Designing a minibinder against a NadR/Ttd14 AAA domain

A surface that mixes tyrosine rings with charged side chains poses two problems at once: a binder has to cover the rings while leaving the neighboring charges with water or a suitable partner. This largely helical site, on a NadR/Ttd14 AAA domain-containing protein from Gammaproteobacteria, is such a surface. All structures and binding outcomes here were computed, not measured.

Target sequence: MAVDFIMLRIAIYGSECTGKTTLAQYLADHYATLWVPEYSRDYAEYKPLLDISDVMPIIRGQIAHEEEAVRVARKRGLPLVICDTIPLSSIAYSLYYNHAVPEEAKVLSKRPYDLYLLTDTDVPWQADGIRGQNVDRTAMHQLFCQQLLENQLPYTLLTGTQAERFTMATQMIDRQLQNKAHDSY

Starting 70-residue binder: MRSPELERFLRLLERIAESANSEETDRLIKELWKEAQERLSPEDQELFKEFLIAYKAIRRGGYVRFDLFQ

The predicted pose of the binder on its target:
Amino acid sequence: MAVDFIMLRIAIYGSECTGKTTLAQYLADHYATLWVPEYSRDYAEYKPLLDISDVMPIIRGQIAHEEEAVRVARKRGLPLVICDTIPLSSIAYSLYYNHAVPEEAKVLSKRPYDLYLLTDTDVPWQADGIRGQNVDRTAMHQLFCQQLLENQLPYTLLTGTQAERFTMATQMIDRQLQNKAHDSY
Amino acid sequence: MRSPELERFLRLLERIAESANSEETDRLIKELWKEAQERLSPEDQELFKEFLIAYKAIRRGGYVRFDLFQ
Repeated sequence: MAVDFIMLRIAIYGSECTGKTTLAQYLADHYATLWVPEYSRDYAEYKPLLDISDVMPIIRGQIAHEEEAVRVARKRGLPLVICDTIPLSSIAYSLYYNHAVPEEAKVLSKRPYDLYLLTDTDVPWQADGIRGQNVDRTAMHQLFCQQLLENQLPYTLLTGTQAERFTMATQMIDRQLQNKAHDSY
Repeated sequence: MRSPELERFLRLLERIAESANSEETDRLIKELWKEAQERLSPEDQELFKEFLIAYKAIRRGGYVRFDLFQ
């Protein structure tokens, strides 16, 4: 008899150049599970000049890939997936670059996750190839934080070195896994 | 129903995707995308772009069904 499996969606949330993707890969390796790459990174390779019309395709693509990863993870009996970015990130980016957000995007951005891990800007800056060099990192981070607060979403701020952030992230994920297992009984 | 040109590009993508050399694969995909922009209708270009993005996600995360190209 298959155990009724609780599937956690772990959101790695944060602005560009904060080590989010590296952390997501390390966590996926640690838990031997799938991670969902940031859709907008690949999207921008095939349409380099983004505008507000790209917000919805990016959100829909991210959600579609996340749902497929969850489907595969459930089939393999894996307890979680690591999401390298979430629809709420697209809201913050749209506010920063477009000064507006499509109304449908606001609806889709309310998609729930089991844990929100916010990457701080206190890591050394490192170019990732597709981010603009004129980005105000503090202003962008504040928009990311503002979206969590406005939606009343509890989160954990990941600070320090990559090793310290990894340790904090695994502590929070392990706690969430223990809480879900406890609630099942 | 997919057009014959779109189907040809999807088969080319599938063949490239079976390559073990990820750096050469990325280069070939970029060239294939340039050709697709010259040959495919705008509607077929959008569909092909979705497959290109899904392929890259498969290579990095393993989360997309392998039958995506069927």

The starting binder leaned mainly on its third helix, facing the target's Tyr39, Asp42, Tyr43, Glu45 and Tyr46, while the following loop reached the target's His65, Glu68 and Ala69. Each variant was built on the best design so far, the incumbent, and compared with it.

The first change, L52A, lowered predicted affinity. The binder's Leu52, in helix 3, had rested against the target's Tyr46, and with alanine there the complex could not be placed reliably. Less nonpolar cover for the ring may have mattered in this starting context.

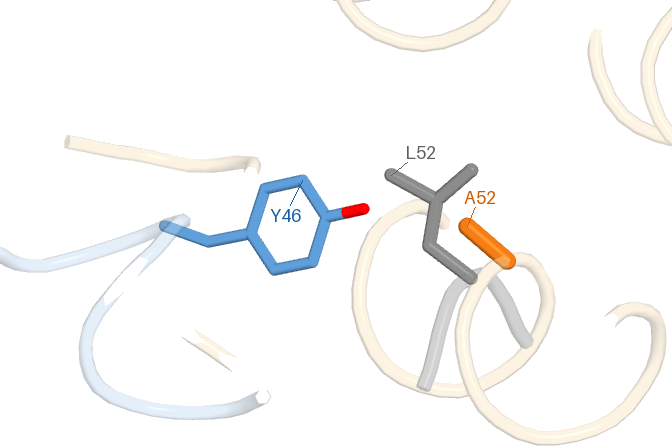
L52A near the target's Tyr46, with the variant laid onto the earlier pose, the old side chain in gray, the new one in orange and the target in blue. In every panel, a dashed line is a polar contact in that particular model; some don't hold up in repeat predictions, and the text doesn't count them.

Pairing L52A with K56R also gave lower predicted affinity. The binder's Lys56, a turn further along, had formed a salt bridge with the target's Glu45. Arginine kept the positive charge, but no dependable pose emerged to show what it did.

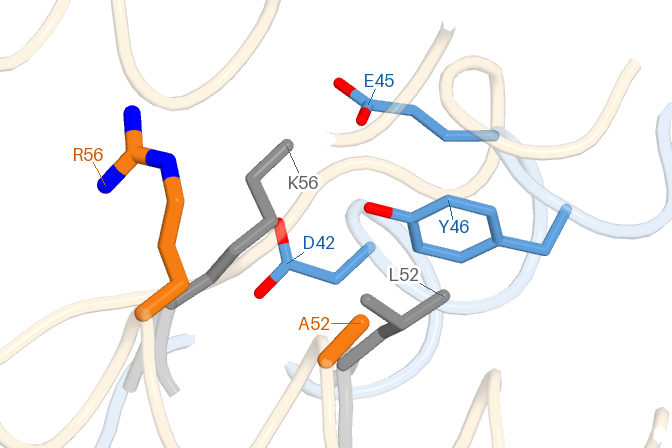
K56R and L52A near the target's Asp42, Glu45 and Tyr46, with the variant laid onto the earlier pose.

With Q45F, E50R, L52A and Y63V together, predicted affinity was far higher, and this variant became the incumbent. In helix 3, Glu50 had lacked a steady partner, whereas Arg50 lay against the target's Tyr39, Gly61 and Ala64 and made a backbone hydrogen bond with its His65. In the loop, Val63 met the target's Leu34, a nonpolar match, leaving the patch that Tyr63 had covered. The binder's Ala52 only grazed the target's Tyr46, but Asp26 and Ile29 from helix 2 now engaged that ring. Position 45 made no steady contact before or after. The interface seems to have rearranged, and no single change can take the credit.

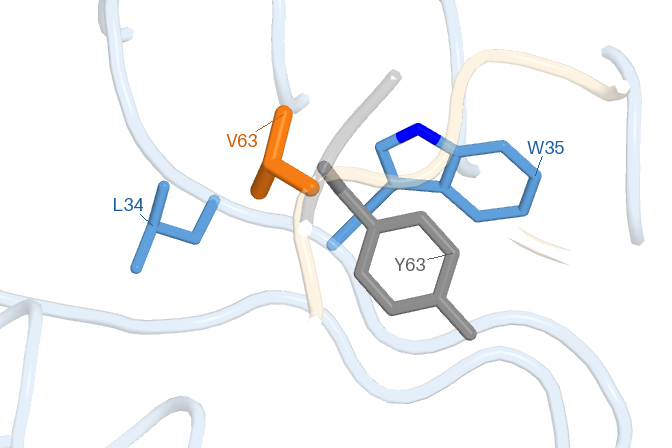
Y63V near the target's Leu34 and Trp35, with the old binder laid onto the new pose.

Next came D26K with R50Y, and predicted affinity was lower. Lys26 removed a like-charge pairing with the target's Glu45, but gave up the hydrogen bond from the binder's Asp26 to the target's Tyr46. Tyr50 kept the backbone bond with the target's His65 while losing touch with its Tyr39 and Gly61. Either loss could have outweighed the better charge match.

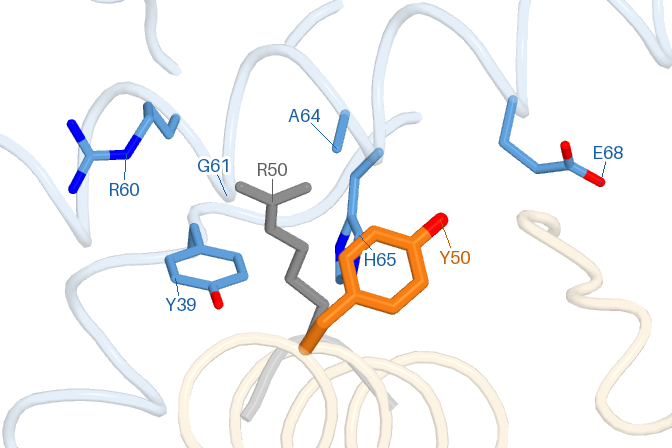
R50Y with the target's Tyr39, Arg60, Gly61, Ala64, His65 and Glu68.

I53V and K56R, both in helix 3, raised predicted affinity and were carried forward. Val53 touched the same target residues as isoleucine had: Tyr39, Asp42, Tyr43 and His65. Where Lys56 had formed a salt bridge only with the target's Glu45, Arg56 bridged to Asp42 as well. Arginine's broad charged group suits neighboring carboxylates, which makes it a plausible source of the gain, though the smaller valine may have contributed.

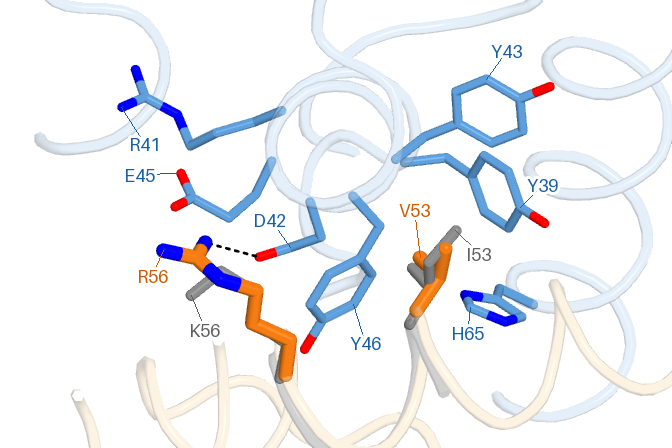
I53V and K56R among the target's Tyr39, Arg41, Asp42, Tyr43, Glu45, Tyr46 and His65.

A variant carrying W33A, A57W, R65P and F66E had far lower predicted affinity and no trustworthy pose. In the incumbent, Trp33 of helix 2 covered the target's Tyr43, Tyr46 and Lys47, and Ala57 of helix 3 sat against its Pro37. In the loop, Phe66 lay on the target's Ala64, His65 and Glu68, and Arg65 brushed that same glutamate. Removing aromatic cover, adding bulk, stiffening the loop and putting an acid beside an acid were all possible costs.

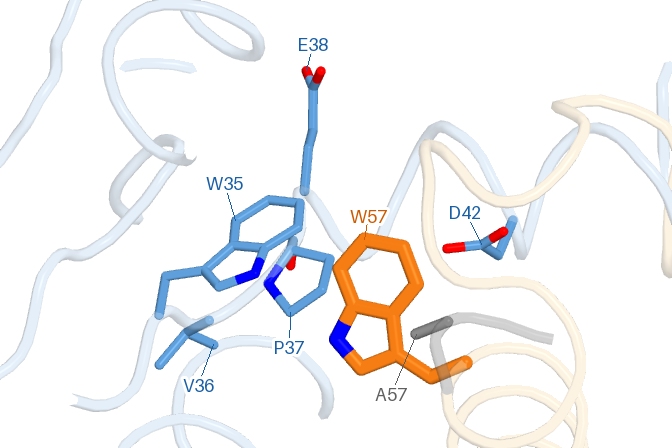
A57W near the target's Trp35, Val36, Pro37, Glu38 and Asp42, with the variant laid onto the earlier pose.

G62F, a single change in the loop, gave higher predicted affinity and a new incumbent. Glycine had only skimmed the target's Trp35 and Pro37, while phenylalanine settled onto its Val36, Pro37 and His65. The ring probably buried surface that glycine had left open. The gain came even though the binder's Arg50 lost its contacts with the target's Ala64 and His65.

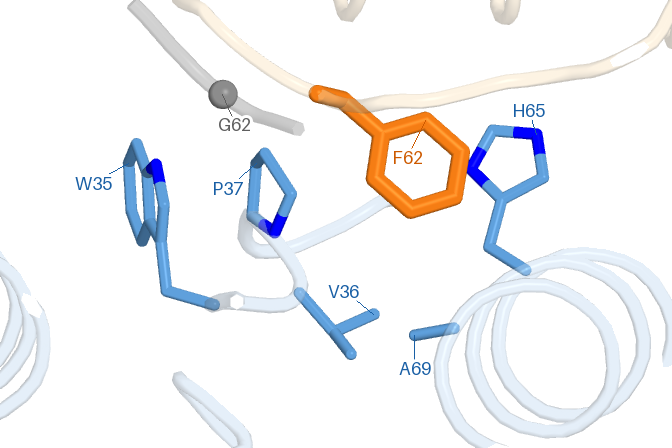
G62F beside the target's Trp35, Val36, Pro37, His65 and Ala69.

For A57W combined with L68F, predicted affinity fell sharply. The binder's Ala57 had been in only light contact with the target. Trp57 pressed against the target's Pro37, Tyr39, Asp42 and His65 and hydrogen-bonded to Asp42, but the binder's Phe62 lost hold of His65, so the rings may have competed for space. Near the binder's tail, Phe68 found no steady partner.

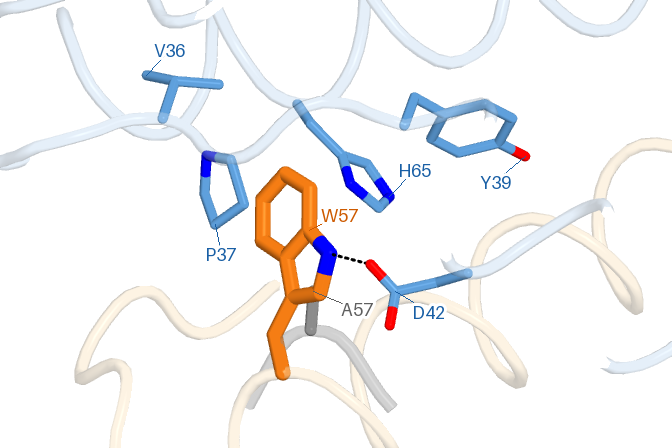
A57W against the target's Val36, Pro37, Tyr39, Asp42 and His65.

L68F alone lowered predicted affinity, though less steeply. Leu68 had just brushed the target's Glu68, and phenylalanine made no lasting contact. Elsewhere, the binder's Lys49 lost its hydrogen bond to the target's Tyr43, while the binder's Arg50 regained contacts. These mixed shifts offer no clear explanation.

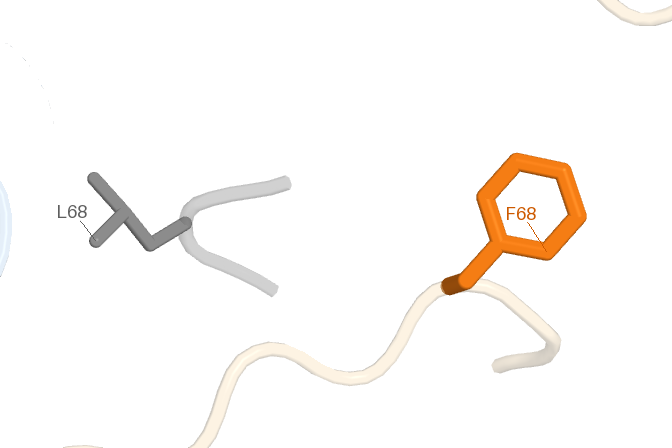
L68F, with the old binder laid onto the new pose and no target residue close enough to draw.

Trimming helix 2 with I29A led to lower predicted affinity. Alanine still touched the target's Tyr46, as isoleucine had, but the binder's Asp26 lost its hydrogen bond to that tyrosine and its contact with the target's Glu45. The larger side chain may both cover more of the ring and hold helix 2 in position against it.

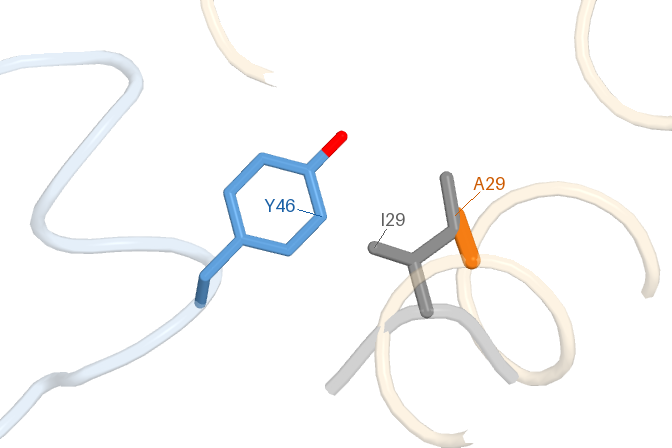
I29A next to the target's Tyr46.

W33M, V53I, R56K and F62G together left predicted affinity far lower. Met33 reached only the target's Tyr46, letting go of Tyr43 and Lys47. The other changes undid earlier ones: Ile53 packed much as valine had, Lys56 lost the salt bridge to the target's Asp42, and Gly62 uncovered the patch around its Pro37. The drop fits those earlier gains, but does not separate out the cost of losing tryptophan.

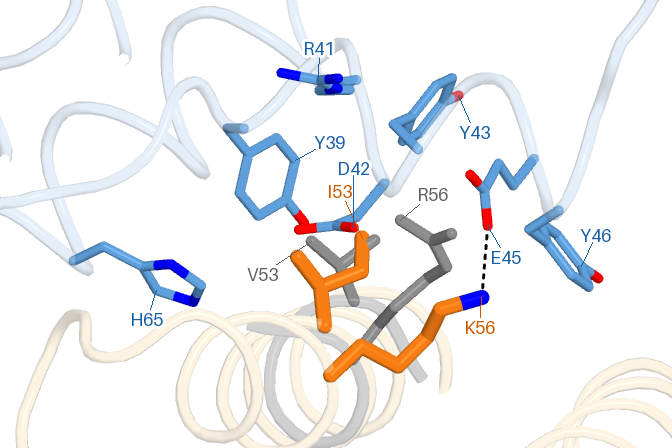
V53I and R56K among the target's Tyr39, Arg41, Asp42, Tyr43, Glu45, Tyr46 and His65.

When K49V accompanied A57W, predicted affinity was much lower. Val49, in helix 3, still touched the target's Tyr43 but could not supply lysine's hydrogen bond. Trp57 again met the target's Pro37 and bonded to its Asp42. The binder's Glu46 gained a salt bridge with the target's Arg60, but the binder's Arg50 also came near that positive charge, and its Asp26 lost packing against the target's Glu45 and Tyr46.

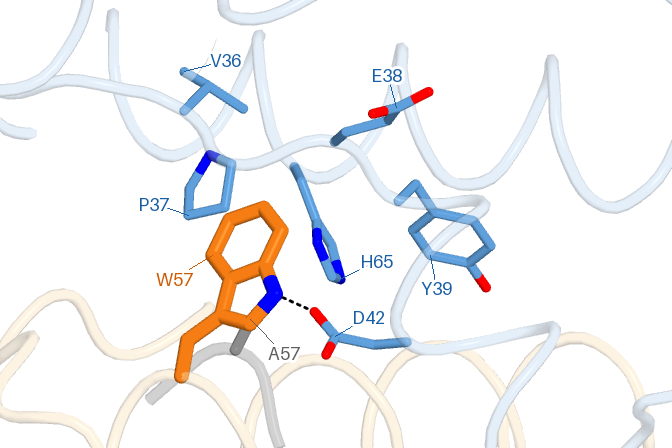
A57W with the target's Val36, Pro37, Glu38, Tyr39, Asp42 and His65.

The charge reversal E7R, in helix 1, resulted in lower predicted affinity. Neither side chain made steady contact with the target, and the small shifts elsewhere matched those seen with L68F. The contacts do not account for this result.

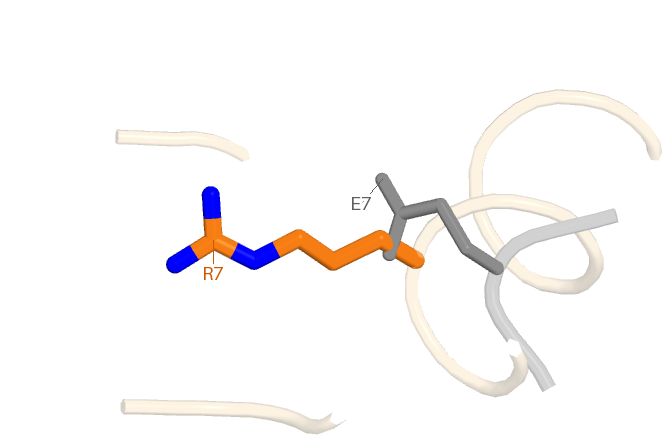
E7R, with no target residue close enough to draw.

On its own, A57W lowered predicted affinity. Tryptophan spread over the target's Val36, Pro37, Tyr39, Asp42 and His65, far more than alanine had covered, and again bonded to Asp42. The binder's Phe62 once more traded the target's His65 for Trp35. Every variant containing Trp57 fared worse, which suggests that a bulky ring here disturbs the surrounding fit by more than its own contacts repay.

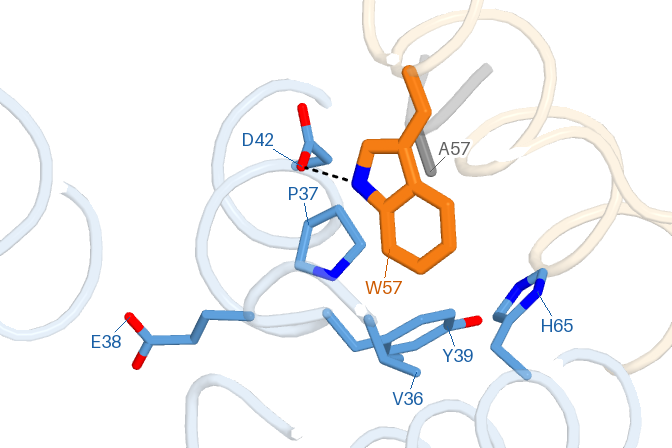
A57W beside the target's Val36, Pro37, Glu38, Tyr39, Asp42 and His65.

The combination of D26H, W33V, A54Q and R59F had far lower predicted affinity, and its pose was uncertain. The binder's Asp26 and Trp33 had both held the target's Tyr46, while Ala54 and Arg59, in helix 3, had only grazed the target's His65 and Tyr46 respectively. Weakening the grip of helix 2 is a reasonable guess at the cause, but the changes cannot be separated.

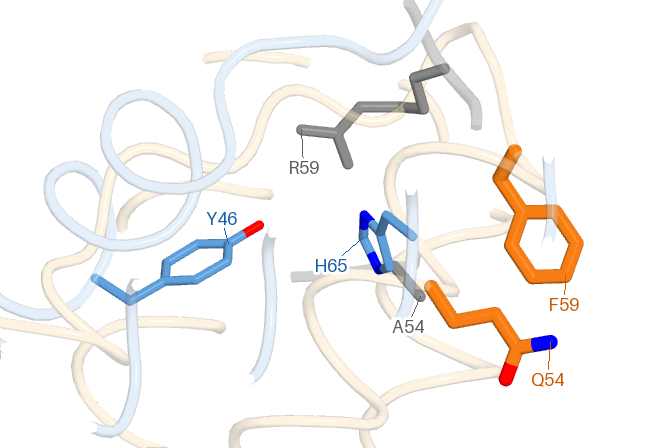
A54Q and R59F near the target's Tyr46 and His65, with the variant laid onto the earlier pose.

The best design overall was the one completed by G62F, which also carried Q45F, E50R, L52A, I53V, K56R and Y63V. Its predicted affinity was far higher than that of the start, and its interface was modelled with confidence.

Final binder: MRSPELERFLRLLERIAESANSEETDRLIKELWKEAQERLSPEDFELFKRFAVAYRAIRRGFVVRFDLFQ

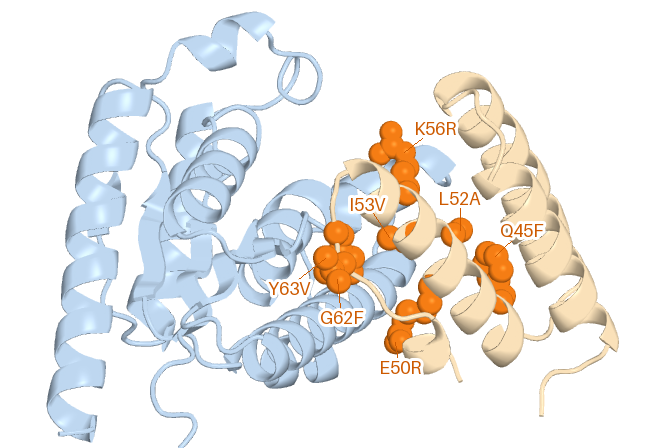
The final complex, with the target in pale blue, the binder in pale orange and side chains that differ from the start as orange spheres.

For the target's Tyr43 and Tyr46, the predictions favor generous cover edged with hydrogen bonds. On the binder, that means a substantial aliphatic side chain at 29, probably tryptophan at 33, and polar partners such as Asp26 and Lys49. The target's Asp42 and Glu45 appear to want positive charge, supplied by the binder's Arg56 and, for Asp42, its Arg60, with a compact nonpolar residue at 53 alongside. The target's Val36, Pro37 and His65 favor an aromatic ring at binder position 62, while valine at 63 suits the target's Leu34 and Val72. Of these preferences, only those at 29 and 62 were tested by single changes.

The predictions argue against tryptophan at binder position 57, phenylalanine at 68, arginine at 7, and stripping side chains from the face of helix 2. Alanine at 52 appeared acceptable only with other changes, once helix 2 covered more of the target's Tyr46. Throughout, extra contacts did not guarantee higher predicted affinity, and a new side chain had to be judged along with what happened to its neighbors.